# Mutating a minibinder against an Oligella phage tail protein

The target is a phage tail protein from Oligella, or possibly one domain of it.

Target sequence: MKSLNHSKGVITIIRHTPSGDIIDVTQNMEVRTGAEHRAKVFNGEANQTITHIELGSGVNEVDFENTNLTSPLSDAKADVQVSRNGHVLTYTAEFPAGKATGAITELGLFAGEVLCNRATRPVINKLENESITVIWSTESVPAGQYSSI

Starting binder sequence: MKKPAIIEVERNGKTYKFPIEISIEGDELVARTISPYNKLFAKLRVTMRLPRGEVSEDDLEEMMEEIVKFAKDAIKAYLFAVFGDDEEN

Predicted complex (target, then binder):
Amino acid sequence: MKSLNHSKGVITIIRHTPSGDIIDVTQNMEVRTGAEHRAKVFNGEANQTITHIELGSGVNEVDFENTNLTSPLSDAKADVQVSRNGHVLTYTAEFPAGKATGAITELGLFAGEVLCNRATRPVINKLENESITVIWSTESVPAGQYSSI
Amino acid sequence: MKKPAIIEVERNGKTYKFPIEISIEGDELVARTISPYNKLFAKLRVTMRLPRGEVSEDDLEEMMEEIVKFAKDAIKAYLFAVFGDDEEN
């Protein structure tokens, strides 16, 4: 059975290692605080756009009611560069060598302090001498455009 | 269970084929590059978490189609990130 408008976002994680690049792909979920934030921005109650990606070591599955990463890693926030193609937004963040070293099992997409999307995945052990590029694609078709207020 | 597939990606008017293998590893469906030509620019690993409990054959087939799509999209994104867009625009 296929749910309507299930999962639209995908995260491509490129780990740059001394022996070559490793590409990992993970699905994600928009959480309630993200959906609410989108509605607030559309209604003029807020104006903060997506600012950064944060990495963590939490292992609990994504829940719509999540409001933050479960175990955020310190020194593991990276500002995003954003691009748009139609209704698709792509957020790219870099985590260079020496940053965010450790066991990465979750990712968060943030608008300031608001968690918008969260993903969990099998562990990626980022070593001190490795860097990671995260490419986070989302489909951005606000439902409010069809719901006249 | 291991199932081969071929990802086709077009770049500069040429079609490139990336053989992959799809398997179940623990509680995950995994697609990996097959490397008799281990001169591929990168190792690909796509993972999708299997639902808890029993997975119907219809659901597994849908996940197999999705993981192939994700693998293709990841290869395209990687090629763009490393080599840039070589189409018009």

All structures and binding effects here are computed predictions, so experiments might show something different.

## L44N

If L44N were made in the starting design, our initial baseline, binding would probably be compromised. The binder's L44, on strand 4, rests against target I23, whereas the variant cannot be placed reliably on the target. Asparagine is close to leucine in size but polar, and likely makes a poor partner for isoleucine.

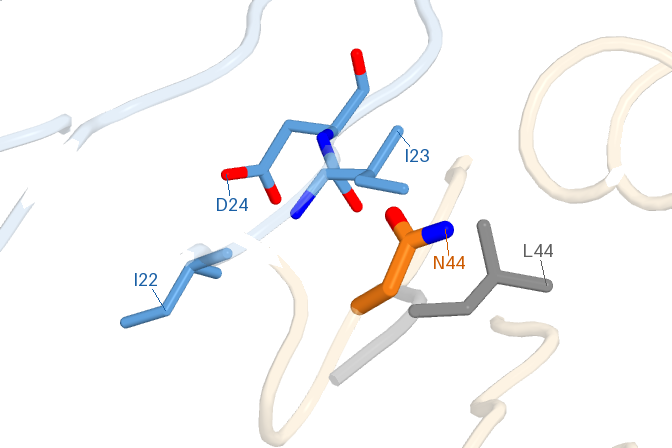
L44N laid onto the baseline pose, with the old side chain gray, the new one orange, and target I22, I23 and D24 blue. The close-ups each come from a single predicted structure, whose polar contacts are dashed; only those that persist from model to model count as bonds in the text.

## E28D, F41L, V46I and R49L

Under E28D, F41L, V46I and R49L together, predicted binding is impaired. In the baseline, binder E28 meets target P122 and binder V46 meets target V25, while the other two positions make only glancing contact. The variant has no dependable pose, and no single mutation can be blamed.

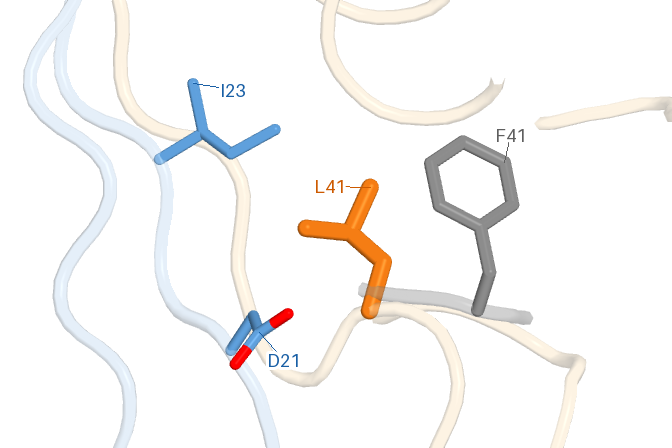
F41L beside target D21 and I23.

## L44I, R45K, R49Q and R52L

Versus the baseline, the variant with L44I, R45K, R49Q and R52L is probably the weaker binder. The binder's R45 and R52 form salt bridges with target D24 and E61, respectively. Lysine keeps the first charge, leucine removes the second, and isoleucine reshapes the side chain facing target I23. Any of the four changes could matter, and the variant's placement is uncertain.

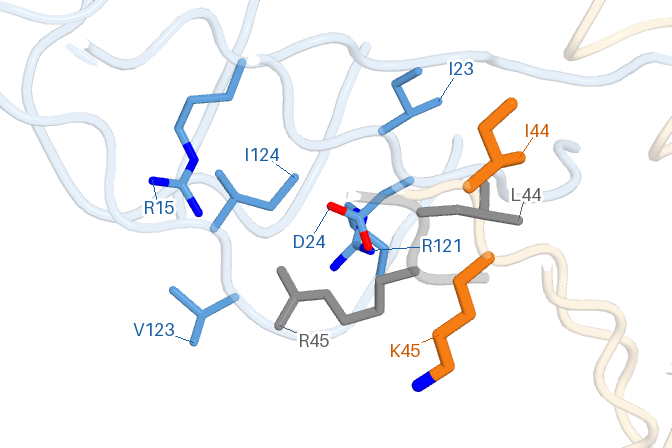
R45K and L44I, with target residues including I23, D24 and R121.

## E62L

If E62L were made, binding would probably be about the same. Binder E62, on helix 1, only grazes target K2, which suggests that its charge contributes little. The variant has no reliable pose from which to read the leucine's contacts, and it is not adopted.

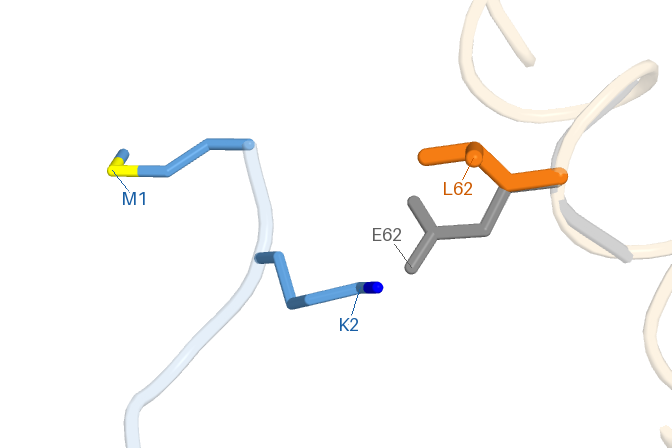
E62L laid onto the baseline pose near target M1 and K2.

## A74Q

Modelled binding under A74Q is impaired. Binder A74, on helix 1, lightly touches target T12, I23 and V25. A long, polar glutamine may not fit against this largely nonpolar patch, although the variant's pose is too uncertain to show a clash.

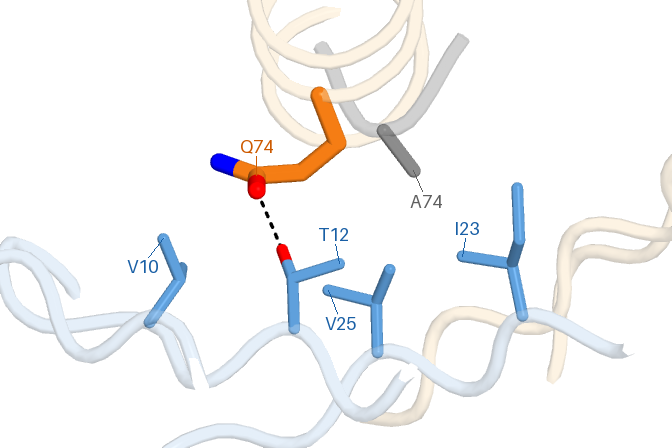
A74Q with target V10, T12, I23 and V25.

## R49T

The R49T variant probably binds as well as the baseline. On binder strand 4, R49 brushes target E61, T120 and R121, while threonine brushes target Q27 instead. Trading one marginal contact for another appears to cost little, and the baseline stays.

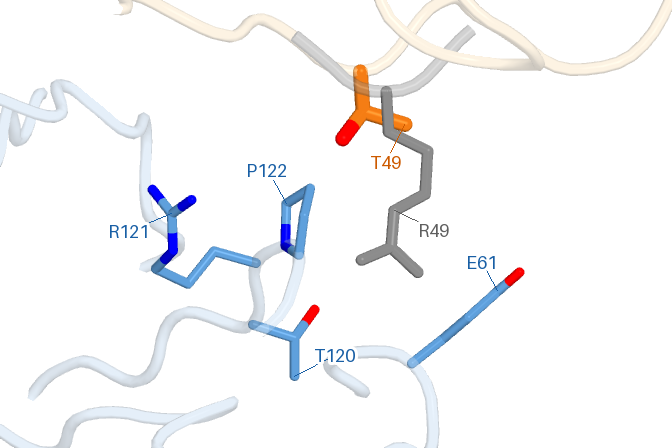
R49T with target E61, T120, R121 and P122.

## Y78N

Introducing Y78N would probably compromise binding. From helix 1, binder Y78 lies against target I14, D21 and I23 and hydrogen bonds to that aspartate. Asparagine can also form hydrogen bonds, but lacks the ring's reach and nonpolar surface. That loss plausibly explains why no convincing pose emerges.

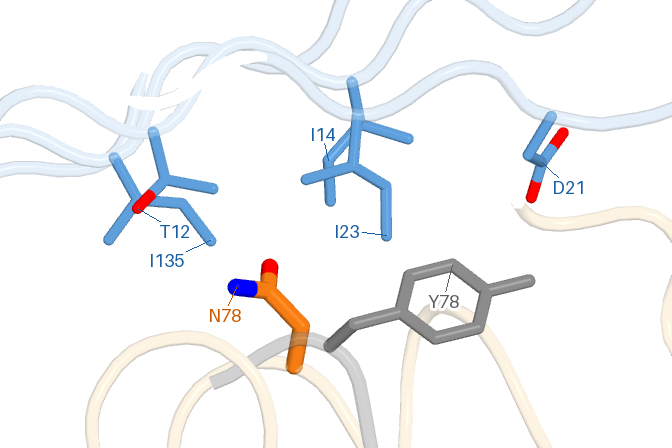
Y78N among target T12, I14, D21, I23 and I135.

## R49N

Under R49N, binding is predicted to suffer. The arginine's light contacts with target E61, T120 and R121 give way to an unsettled pose. Since threonine is tolerated here, losing arginine is not a sufficient reason, and the contacts leave the result unexplained.

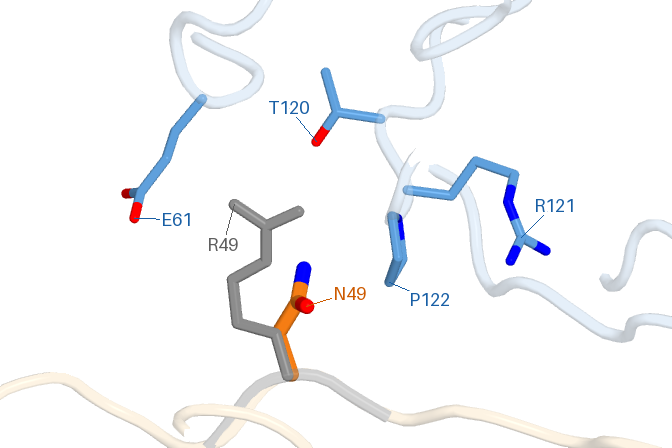
R49N laid onto the baseline pose near target E61, T120, R121 and P122.

## L44R

Compared with the baseline, L44R probably gives the weaker binder. Leucine's packing against target I23 is replaced by no clear binding arrangement. Both asparagine and arginine fare poorly here, suggesting that this position needs a nonpolar side chain.

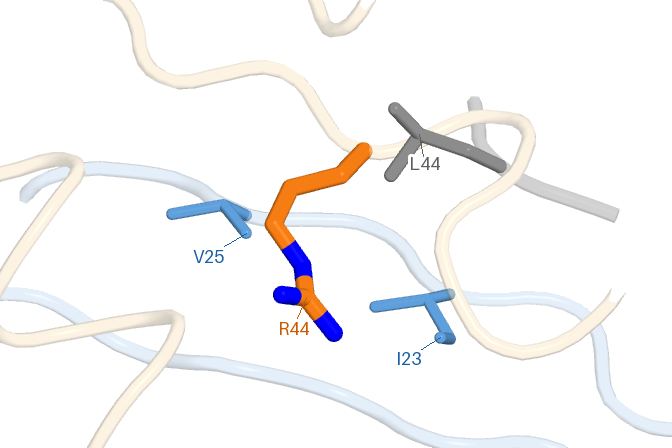
L44R beside target I23 and V25.

## E28L, A42L, R45P and F70L

If E28L, A42L, R45P and F70L were combined, binding would probably be compromised. In the baseline, binder E28 contacts target P122, binder A42 contacts target D21 and I23, and binder F70 contacts target Q27. The backbone of binder R45 hydrogen bonds to target I23 and V25, pairing the two strands. Proline has no amide hydrogen and could break this pairing, but its effect is not isolated and the variant lacks a trustworthy pose.

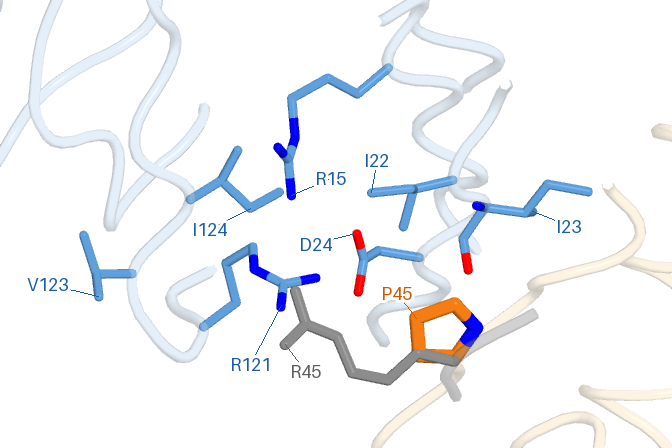
R45P laid onto the baseline pose, with target residues including I22, I23, D24 and R121.

## V46M

Computed binding under V46M is impaired. Binder V46, on strand 4, sits against target V25, while the methionine variant has no well-defined placement. The longer, more flexible side chain may be hard to accommodate beside the paired strands.

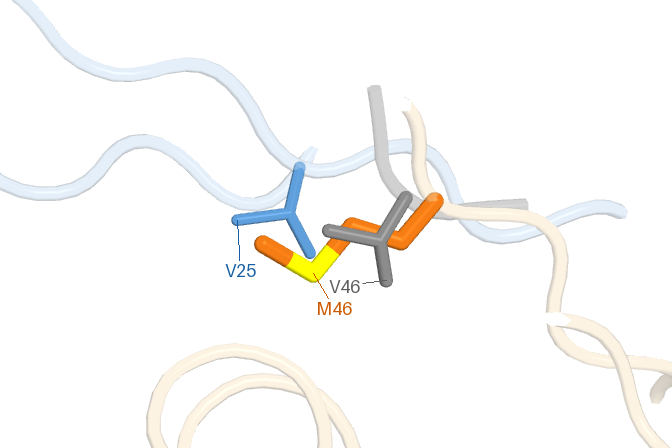
V46M beside target V25.

## E28N

Versus the baseline, still the starting design, the E28N variant is probably the stronger binder. On binder strand 3, glutamate packs against target P122, which the shorter asparagine scarcely reaches. Elsewhere, binder R49 gains a salt bridge with target E61. The benefit may come from that bridge or from removing a charge beside the nonpolar proline ring. E28N is carried forward.

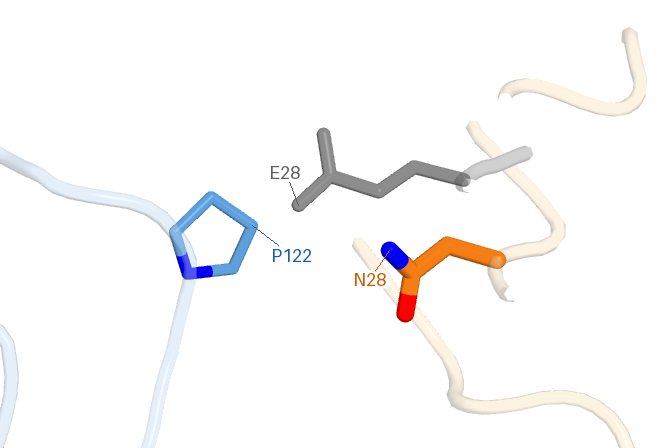
E28N beside target P122.

## K69Q

Adding K69Q to the new baseline would probably leave binding untouched. Neither lysine nor glutamine at this helix 1 position keeps steady contact with the target, which fits the neutral result. The mutation is not retained.

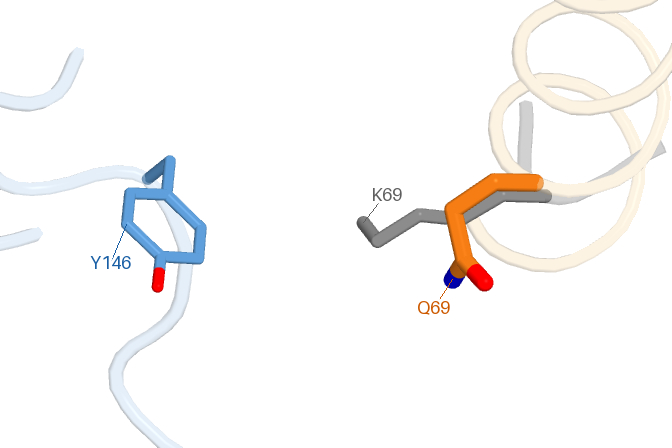
K69Q with target Y146.

## R49Q

Predicted binding under R49Q is greatly improved. The salt bridge with target E61 disappears, and glutamine only skims target Q27 and E61. The binder also shifts: in the loop before strand 4, its F41 now packs against target D21 and I23, while its A42 leaves target I23 and meets target G20.

The gain may owe more to this reseating than to glutamine's own contacts. R49Q also belonged to an earlier four-mutation variant predicted to bind less well, showing that a group's outcome need not apply to each member. It now joins E28N in the baseline.

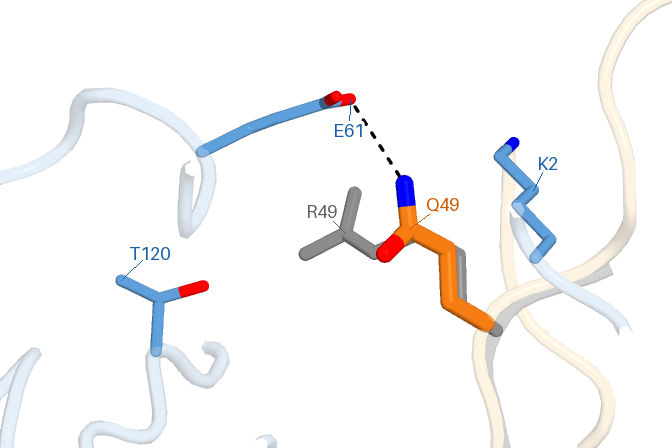
R49Q with target K2, E61 and T120.

## A42V, R45E, P51E and A74G

Against this baseline, the variant with A42V, R45E, P51E and A74G is probably the stronger binder. Binder V42 keeps alanine's contact with target G20 and its backbone hydrogen bond to target D21. Binder E51, in a loop, reaches target M1, where proline had no steady partner. Binder G74 gives up close packing with target V25, while binder A77 gains contact with target T12, perhaps because the helix can settle closer.

Binder E45 keeps the backbone bonds to target I23 and V25, but loses the salt bridge with target D24 and now shares that residue's charge. In exchange, a positive charge no longer sits near target R121. No one mutation can take the credit, and all four are carried forward.

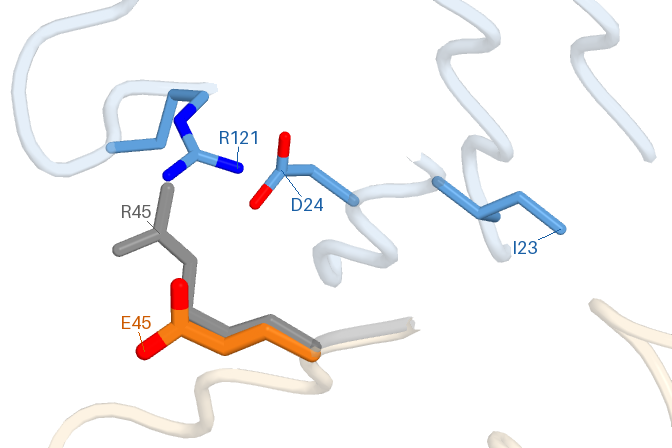
R45E with target I23, D24 and R121.

## D59E

If D59E were made, binding would probably be unchanged. Aspartate on binder helix 1 has no lasting target contact, and the longer glutamate just reaches target K2 and L4. Binder L44 gains packing with target V25, and binder R52 a salt bridge with target E61. These additions bring no evident benefit, so the baseline stays.

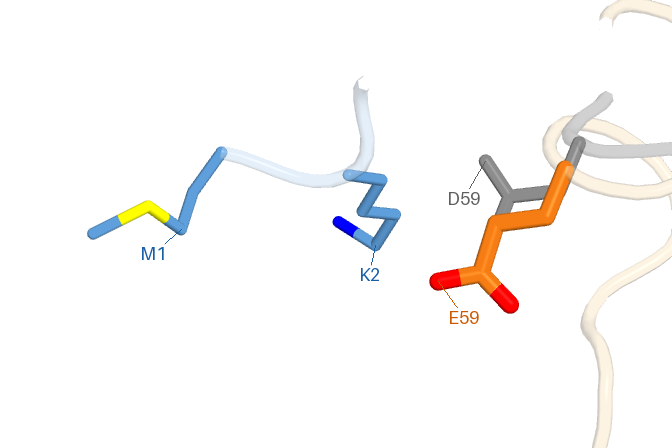
D59E near target M1 and K2.

## K43P

Binding under K43P is expected to be impaired. Binder K43, on strand 4, lies against target I22 and shares a backbone hydrogen bond with target I23. Proline keeps the bond but loses the packing. Binder F41 also loses its hold on target D21 and I23, while binder V42 moves onto them from target G20. The rigid proline may distort the neighbouring loop, and lysine is kept.

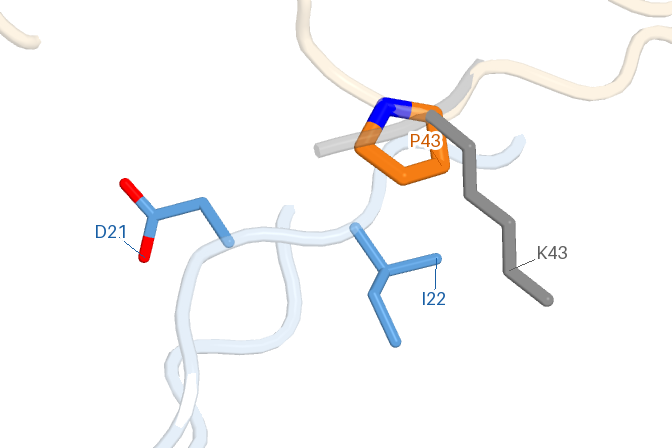
K43P beside target D21 and I22.

## Q49R

Versus the baseline, the Q49R variant is probably an equally good binder. Glutamine now hydrogen bonds to target E61, and restoring arginine substitutes a salt bridge with the same partner. Glutamine stays, but its large earlier advantage seems to depend on the surrounding sequence, which has since changed.

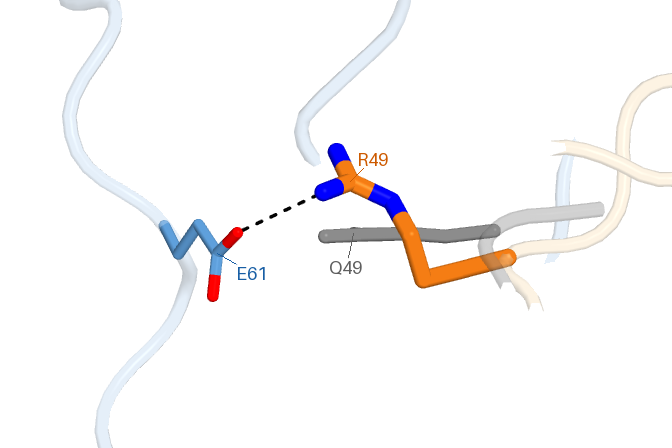
Q49R beside target E61.

## V46A

Making V46A would probably leave binding much as it is. Alanine retains only slight contact with target V25, but binder L44 now packs there, and binder Q49 gains a hydrogen bond involving backbone with target Q27. These adjustments may offset the loss, so the site seems to tolerate shrinking better than lengthening to methionine. Valine is retained.

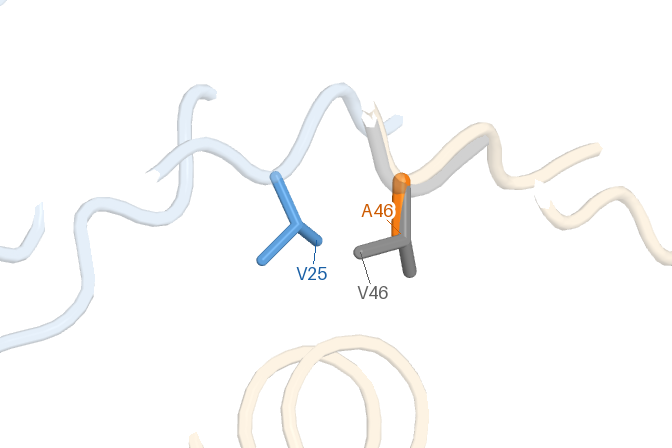
V46A beside target V25.

## The resulting design

The best design carries E28N, A42V, R45E, R49Q, P51E and A74G. It is predicted to bind far better than the starting design, and its interface is modelled with confidence.

Final binder sequence: MKKPAIIEVERNGKTYKFPIEISIEGDNLVARTISPYNKLFVKLEVTMQLERGEVSEDDLEEMMEEIVKFAKDGIKAYLFAVFGDDEEN

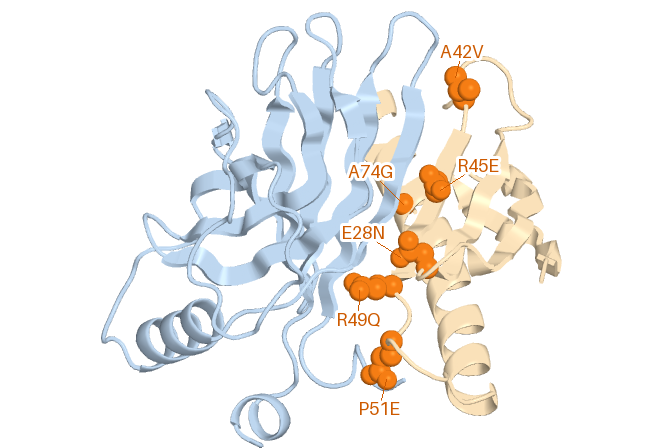
The whole final complex, with the target pale blue, the binder pale orange, and side chains that differ from the start as orange spheres.

## What this target wants from a binder

The predictions favor a binder that pairs with the target strand from D21 to V25, using backbone hydrogen bonds at binder positions 42, 43, 45 and 47. Nonpolar side chains cover this pairing, with binder F41 and L44 against target I23, and a compact valine or alanine at binder position 46 facing target V25. From the helix, binder Y78 supplies both a broad ring and a hydrogen bond to target D21. Binder F70 meets target V10 and Q27, and the small binder residues G74 and A77 lie by target T12.

Around this core, the predictions favor asparagine over glutamate at binder position 28, near target P122. In the final setting, either glutamine or arginine at binder position 49 can engage target E61. A salt bridge to target D24 appears dispensable, at least alongside the accompanying mutations.

The predictions disfavor polar or charged residues at binder position 44, proline in the pairing strand, methionine at 46, glutamine at 74, and asparagine at 49 or 78. They offer little reward for the changes tried at binder positions 59, 62 and 69, which lie at or beyond the edge of the interface.